Recognizing the strand edge of a zinc-dependent peptidase

An exposed strand edge poses a double chemical problem. Its backbone needs hydrogen-bond partners in the right register, while the side chains around it mix hydrocarbon with charge. Here the edge belongs to a zinc-dependent peptidase from candidate phyla bacteria, and the binder is an 85-residue miniprotein. All structures and binding effects described here are computed predictions, with no measurement behind them.

Target sequence: MIGVFQQESLKLFNIVEGVTKKYLNQSSRHAGFFRLPPNSHNLLRKQYNAITILNHIAAKNKVNFDIKVALVDVDIYIRNMNFIFGLADPSKKTALVSTYRLTGNKMEEHISKEVIHEIGHLLGLRHCSNSKCVMHFSNTLNDTKNKDITFCKDCRKKIG

Starting binder: GLKLEPTLYFHGQLPPDVIEINDPDYSVSIDLNSPDAIREKLADNEIRYSIFVRSDKGGLFLAIVTVVVDKDGNRWAGVELFRVN

The predicted pose of the binder on its target:
């Protein structure tokens, strides 16, 4: 069971539920809305620290989920990165996805790929060298023409 | 041998050659220019770095950083961090 947490401004649960069922055969529940922890905000960068947000979500124990996924519409970073798209901590069974830079006419496709990519890490997948696999990080960054989410055979085999 | 515990995964845009990860439980600095880094060219525009790093809060980690340079010259990195047990 996947718990889906969202920043109050987002309405993405139906998209996440659809793609996790279709591509992972996993059930999802709306785990509620949350406010960003104030100490995650870097005013000078106009960005939010991704590790701080992830740990805030990981600490939520309201319902026992196998996996927690949080979506935010603010720009997130790790120090010395300009920005990141997402973050996964397998030991905490928690992932974070930012929609801030996933915009345009293919926004829903990019969000779906990023969500599946981060959940793939929580399911034990590494970054994949196959550029057509959703676990290849550049496939989620630069491919504006990819119409479907795709695991390569090796990655699909590892997750069932 | 080495037992690798998956600890953190992320990806995004990387301008400098040093990535700093500051978690309440560990703190590591990953320097892609380290002489101890093992470098593997995966494609003309893609290099993978394997680097052991010690946390300031204790413990040994393996960092796998894959850097892709796109056609516009932007550097993108995928980062995998494993605790060595």
């Amino acid at each position: 069971m996947i718990g889906v947490f969202q920043q109050e401004s987002l309405k993405l649960f139906n998209i996440v539920e659809g793609v996790t069922k279709k591509y992972l055969n996993q059930s999802s529940r709306h785990a509620g809305f949350f406010r960003l922890p104030p100490n995650s905000h870097n005013l000078l960068r106009k960005q939010y620290n991704a590790i701080t947000i992830l740990n805030h979500i990981a600490a939520k124990n309201k319902v026992n989920f196998d996996i927690k996924v949080a979506l935010v519409d603010v720009d997130i970073y790790i120090r010395n990165m300009n920005f990141i798209f997402g973050l996964a901590d397998p030991s905490k069974k928690t992932a974070l996805v930012s929609t801030y830079r996933l915009t345009g006419n293919k926004m829903e496709e990019h969000i779906s790929k990023e969500v599946i990519h981060e959940i793939g890490h929580l399911l034990g997948l590494r970054h994949c060298s196959n550029s057509k696999c959703v676990m290849h990080f550049s496939n989620t960054l630069n491919d504006t023409k990819n119409k479907d989410i795709t695991f390569c055979k090796d990655c699909r085999k590892k997750i069932g | 041998g080495l037992k690798l515990e998956p600890t953190l995964y992320f990806h995004g845009q990387l301008p400098p050659d040093v990535i700093e990860i500051n978690d309440p439980d560990y703190s590591v600095s990953i320097d892609l220019n380290s002489p101890d880094a093992i470098r593997e060219k995966l494609a003309d525009n893609e290099i993978r770095y394997s680097i052991f790093v010690r946390s300031d809060k204790g413990g040994l980690f393996l960092a796998i950083v894959t850097v892709v340079v796109d056609k516009d010259g932007n550097r993108w990195a995928g980062v995998e961090l494993f605790r060595v047990n």

The binder's first strand pairs with the target strand running from N82 to D89. Its second strand passes target R79, and its sixth and seventh cover the region around target H127 and F137. Each candidate is compared with the baseline, the best design so far, and changes carry forward only when predicted binding improves.

1. Consider T7V with V68E, a pair that tends to leave predicted binding alone. Either residue at position 7 only grazes target A88, D89 and P90. In the sixth strand, glutamate rests against target F137 as valine does, perhaps through its methylene groups, although binder W76 loses target L141. The starting design remains the baseline.

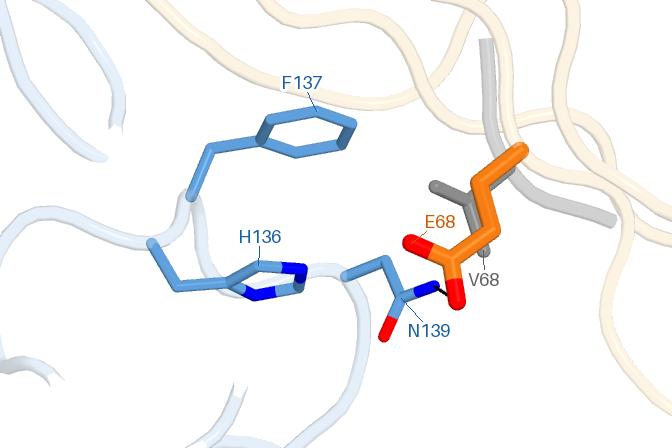
V68E beside target H136, F137 and N139, with the old side chain gray, the new one orange and target residues blue. These views use one predicted model apiece and draw its polar contacts as dashes; the discussion ignores those that don't recur across predictions.

2. Following G12Q and E46K, the binder is expected to hold the target about as tightly as the baseline does. Glutamine adds packing against target M81 and I84, but its first-strand neighbors H11 and Q13 lose backbone hydrogen bonds to target F85 and N82. The gain and loss may offset each other. Position 46 stays peripheral with either charge, and neither change is kept.

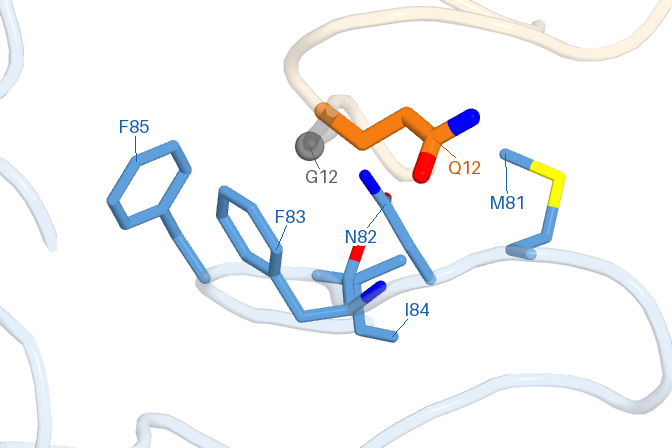
G12Q with target M81, N82, F83, I84 and F85.

3. The predicted affinity of the Y9D, I21M variant comes out about even with the baseline. Aspartate gives up tyrosine's contact with target P90 but retains contact with H121 and the backbone hydrogen bond to A88, so strand pairing here does not appear to need the ring. In the second strand, methionine skims target I78 much as isoleucine does. The baseline stands.

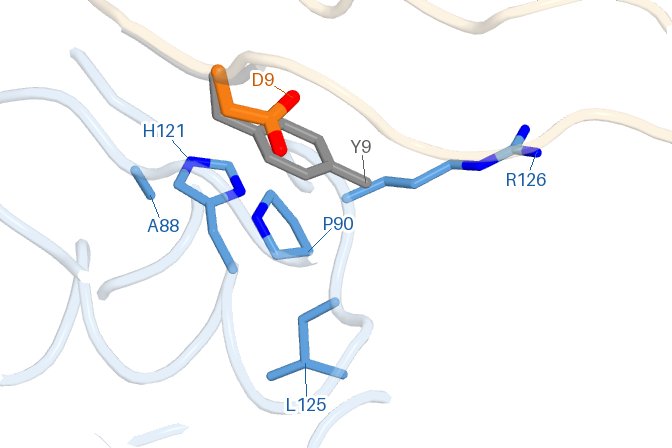
Y9D with target A88, P90, H121, L125 and R126.

4. Binding after N22D is predicted to be stronger. This second-strand residue gains a negative charge with almost no change in shape, near the positive target R79. Both amide and acid only brush target I51 and R79, however, so the contacts do not explain the gain. The D22 design becomes the baseline.

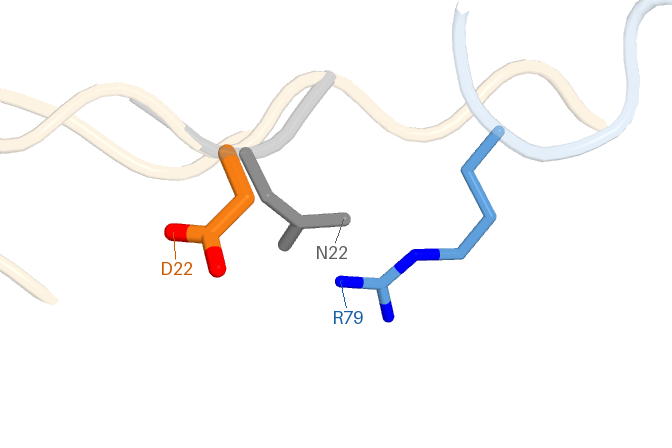
N22D with target R79.

5. Consider N74K, which makes little difference to modelled binding. Neither side chain at this seventh-strand position holds a steady contact with the target, so the added charge has no evident partner. The change is dropped.

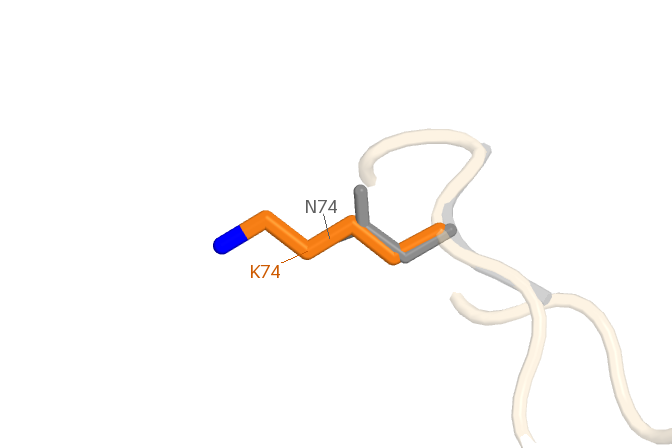
N74K, with no target residue near enough to be drawn.

6. With G78A and N85Q, the binder is predicted to bind about as tightly as the baseline. Alanine's methyl group extends from the seventh strand to meet target H127 and F137, which glycine scarcely reaches, while position 85 stays clear of the target. The extra packing brings no evident benefit in this pair, and neither change is retained.

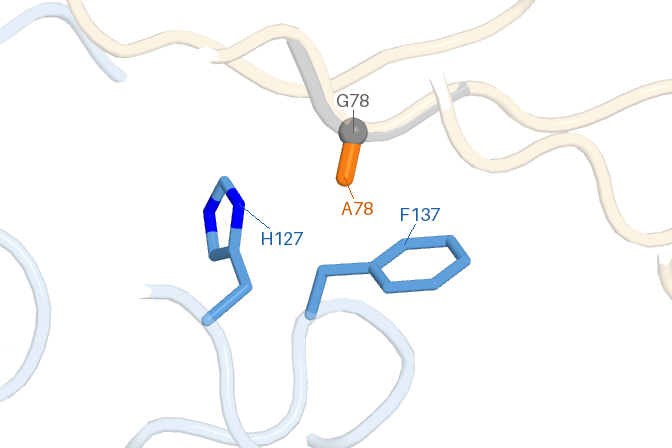
G78A with target H127 and F137.

7. The computed affinity of the Y9N, W76N variant falls behind the baseline. N9 keeps the backbone bond to target A88 and adds a hydrogen bond to H121, but loses P90. In the seventh strand, tryptophan lies against target F83, F85, N139 and T140, whereas asparagine reaches only N139, with which it hydrogen-bonds. Because candidate 3 tolerates a small polar residue at position 9, the lost tryptophan surface is the likelier cause, though W76N is not tested alone. Both changes are discarded.

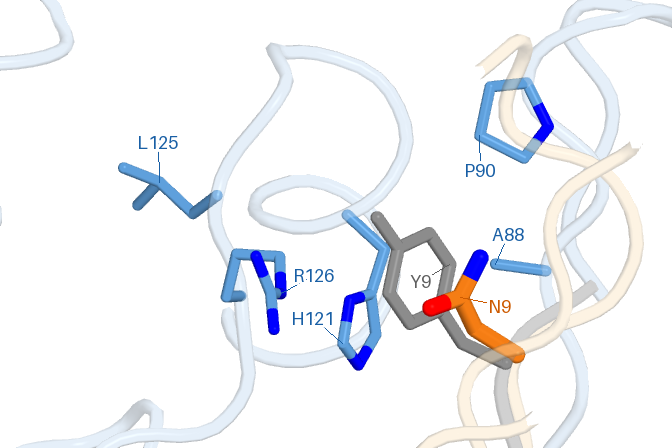
Y9N with target A88, P90, H121, L125 and R126.

8. Binding after L8V and A77V is expected to be weaker. V8 still touches target L87 and D89, V77 in the seventh strand gains contact with target M81, and binder E20 loses its backbone bond to target R79. A shorter side chain at position 8 might fit less snugly, or a larger one at 77 might shift the sheet, but the pair cannot separate these possibilities. The baseline is unchanged.

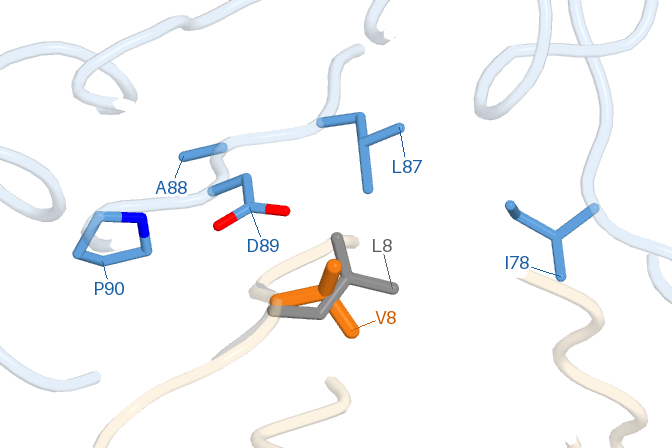
L8V with target I78, L87, A88, D89 and P90.

9. Consider Q13M, which leaves predicted binding about where it is. Methionine cannot make glutamine's side-chain hydrogen bond to target N82, yet it preserves the packing and backbone bonds with N82 and F83. This end of the first strand seems to depend little on the amide. Q13 stays.

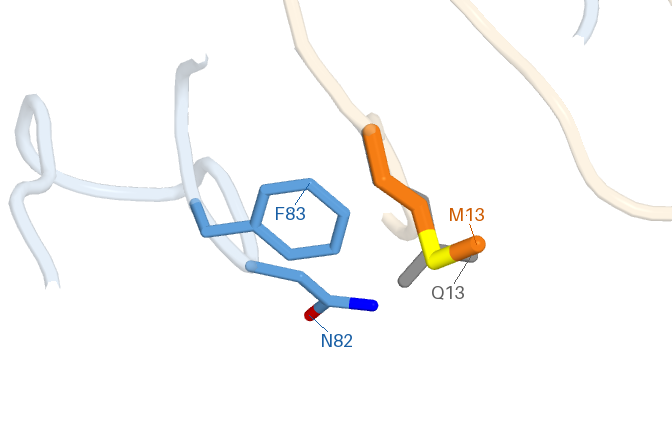
Q13M with target N82 and F83.

10. Following L14R and P16E, the binder is predicted to grip the target more tightly. Both lie in the loop after the first strand. Arginine largely gives up leucine's contact with target M81, while E16 forms a backbone hydrogen bond with target N80. Replacing proline supplies an amide hydrogen and frees the backbone, which may let the loop pair with the target. Farther along, binder P24 gains contact with target N55. Neither change can be credited alone, and both join D22 in the new baseline.

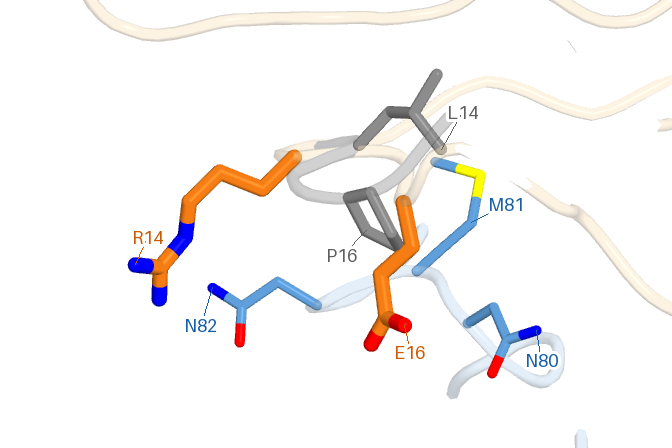
L14R and P16E with target N80, M81 and N82.

11. The modelled affinity of the F10Q variant comes out behind the baseline. Phenylalanine projects from the first strand into a hydrophobic patch formed by target I78, M81, I84 and L87. Glutamine loses M81 and places a polar amide against the rest, probably shedding water without finding replacement hydrogen bonds. F10 is retained.

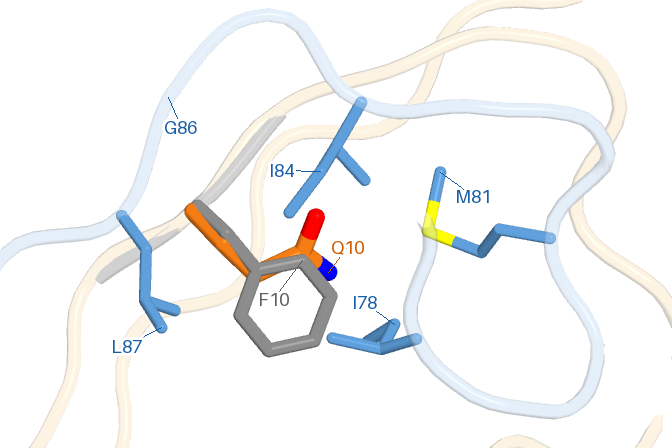
F10Q with target I78, M81, I84, G86 and L87.

12. Binding after T7V and D72N is predicted to be much the same. Exchanging a hydroxyl for a methyl leaves position 7 at the margin of target A88, D89 and P90, and the neutralized loop residue 72 has no steady target partner. Neither change carries forward.

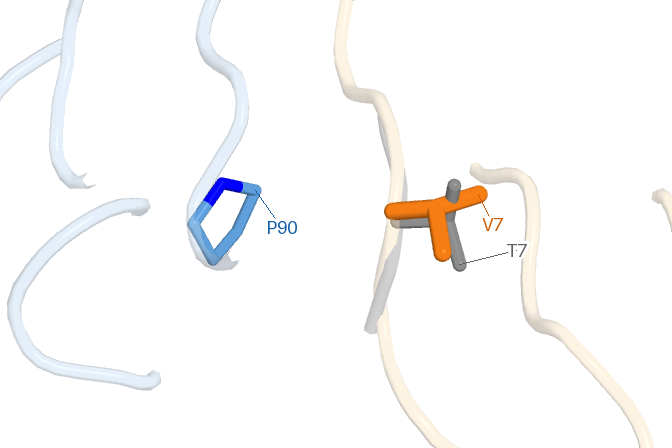
T7V with target P90.

13. Consider E20Q, which has little effect on expected binding. The neutral amide gives up the second strand's salt bridge to target R79 at this position, but Q20 gains a backbone bond to that arginine, and binder D22 takes over the salt bridge. Nearby acids may be able to stand in for one another. The baseline keeps E20.

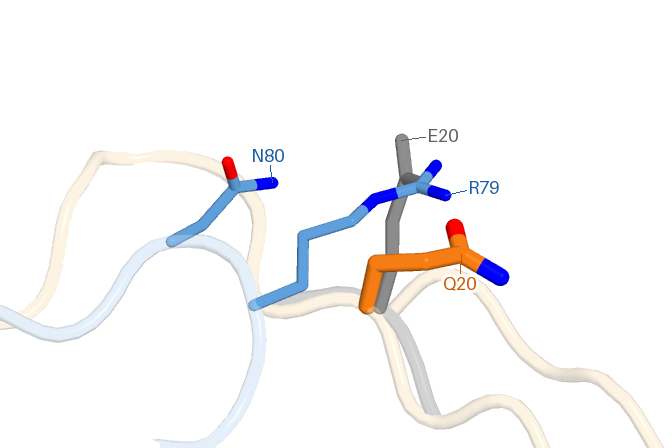
E20Q with target R79 and N80.

14. Following T7V and L60P, predicted binding stays level with the baseline. V7 again only skirts the target near P90, and position 60, in the sixth strand, has no steady contact as leucine or proline. Proline generally disfavors strands, so this outcome is no assurance about folding stability. The pair is set aside.

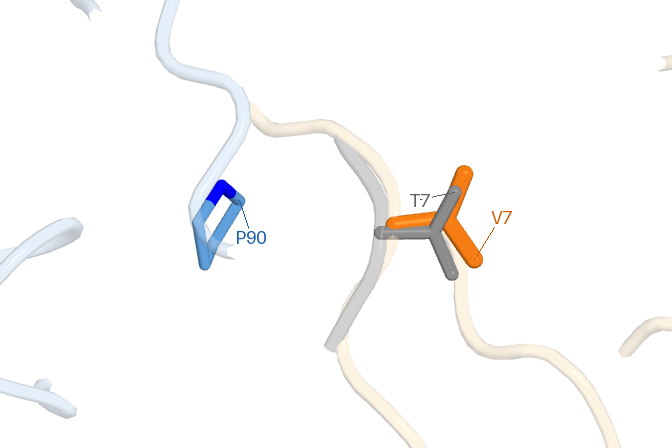
T7V with target P90.

15. The predicted affinity of the F10W variant roughly matches the baseline. Tryptophan covers the same target residues as phenylalanine: I78, M81, I84 and L87. Read alongside F10Q, this suggests that the patch favors a large nonpolar surface but offers no further reward for a second ring. F10 remains.

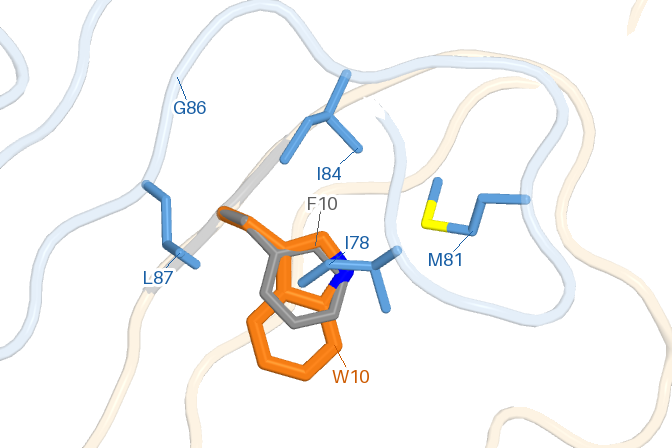
F10W with target I78, M81, I84, G86 and L87.

16. Binding after P15K is computed to be about the same. Where the loop proline makes only glancing contact, lysine lies against target N80, M81 and N82 and forms a backbone bond with N80. It also brings a positive charge near target R45, and that repulsion may cancel the benefit. The change is not kept.

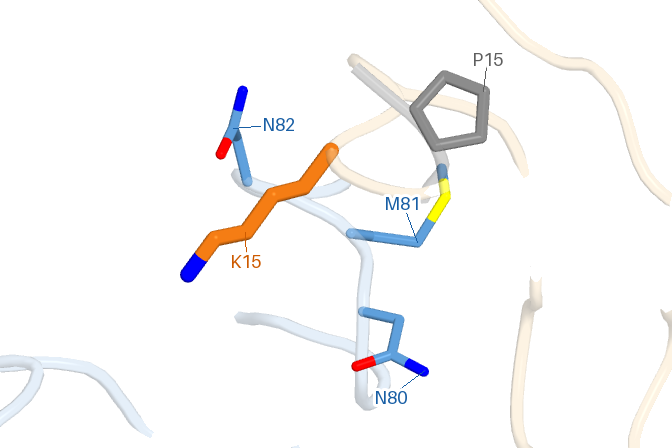
P15K with target N80, M81 and N82.

17. Consider D22N, which leaves modelled binding essentially unchanged. Both residues sit at the fringe of the interface near target I51. Since this reverses the change in candidate 4 without a clear penalty, the advantage of aspartate may depend on the rest of the design, and the contacts do not show why. D22 stays in the baseline.

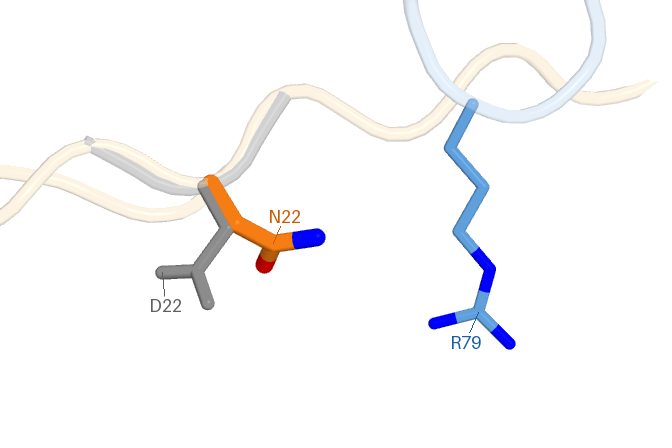
D22N with target R79.

18. With T7V and I47T, the binder is expected to bind about as well as the baseline. Position 7 remains marginal, and position 47, in the fifth strand, makes no steady target contact. Binder E16 loses its backbone bond to target N80 while Q13 and R14 gain packing on target N82 and M81, so that bond alone may not account for the gain in candidate 10. Neither change is adopted.

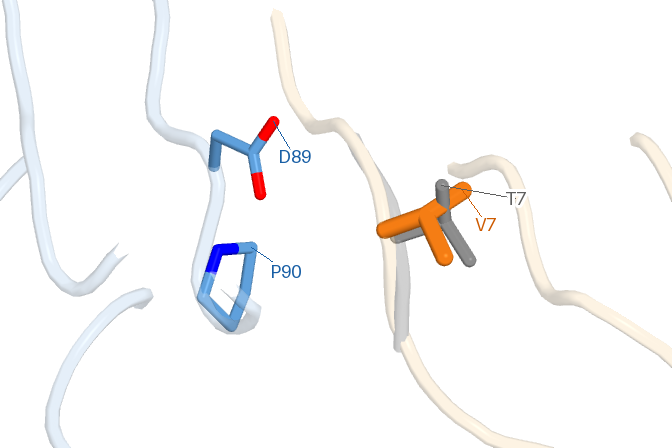
T7V with target D89 and P90.

The best design is candidate 10, which carries L14R, P16E and N22D. It is predicted to bind far better than the start, with a confidently modelled interface.

Final binder: GLKLEPTLYFHGQRPEDVIEIDDPDYSVSIDLNSPDAIREKLADNEIRYSIFVRSDKGGLFLAIVTVVVDKDGNRWAGVELFRVN

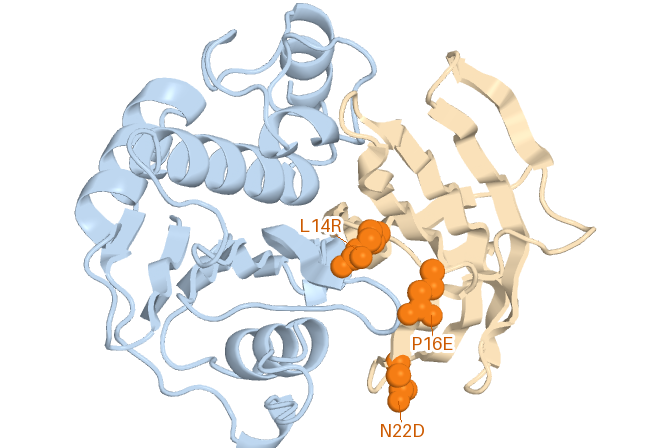
The final complex, with the target pale blue, the binder pale orange and side chains that differ from the start as orange spheres.

The predictions favor a binder whose backbone pairs with the target strand at positions 9, 11 and 13, with some freedom of side chain at 9 and 13. Position 10 calls for a large nonpolar group, phenylalanine or tryptophan, against target I78, M81, I84 and L87. Tryptophan at 76, covering target F83 and F85, and leucine at 8, beside target L87, are worth preserving, although the evidence for each comes from paired changes. The loop near target N80 fares best with R14 and E16 together, and aspartate at 22 helps in the starting design without proving essential later.

Around this core, the model keeps binder H11 hydrogen-bonded to target E114, and binder E20, D23 and E80 in salt bridges with target R79, K92 and R126. Of these, only E20 is varied, and its charge appears replaceable. The predictions disfavor a polar amide at position 10, asparagines at both 9 and 76, and valines at both 8 and 77, while added packing alone is no reliable route to improvement.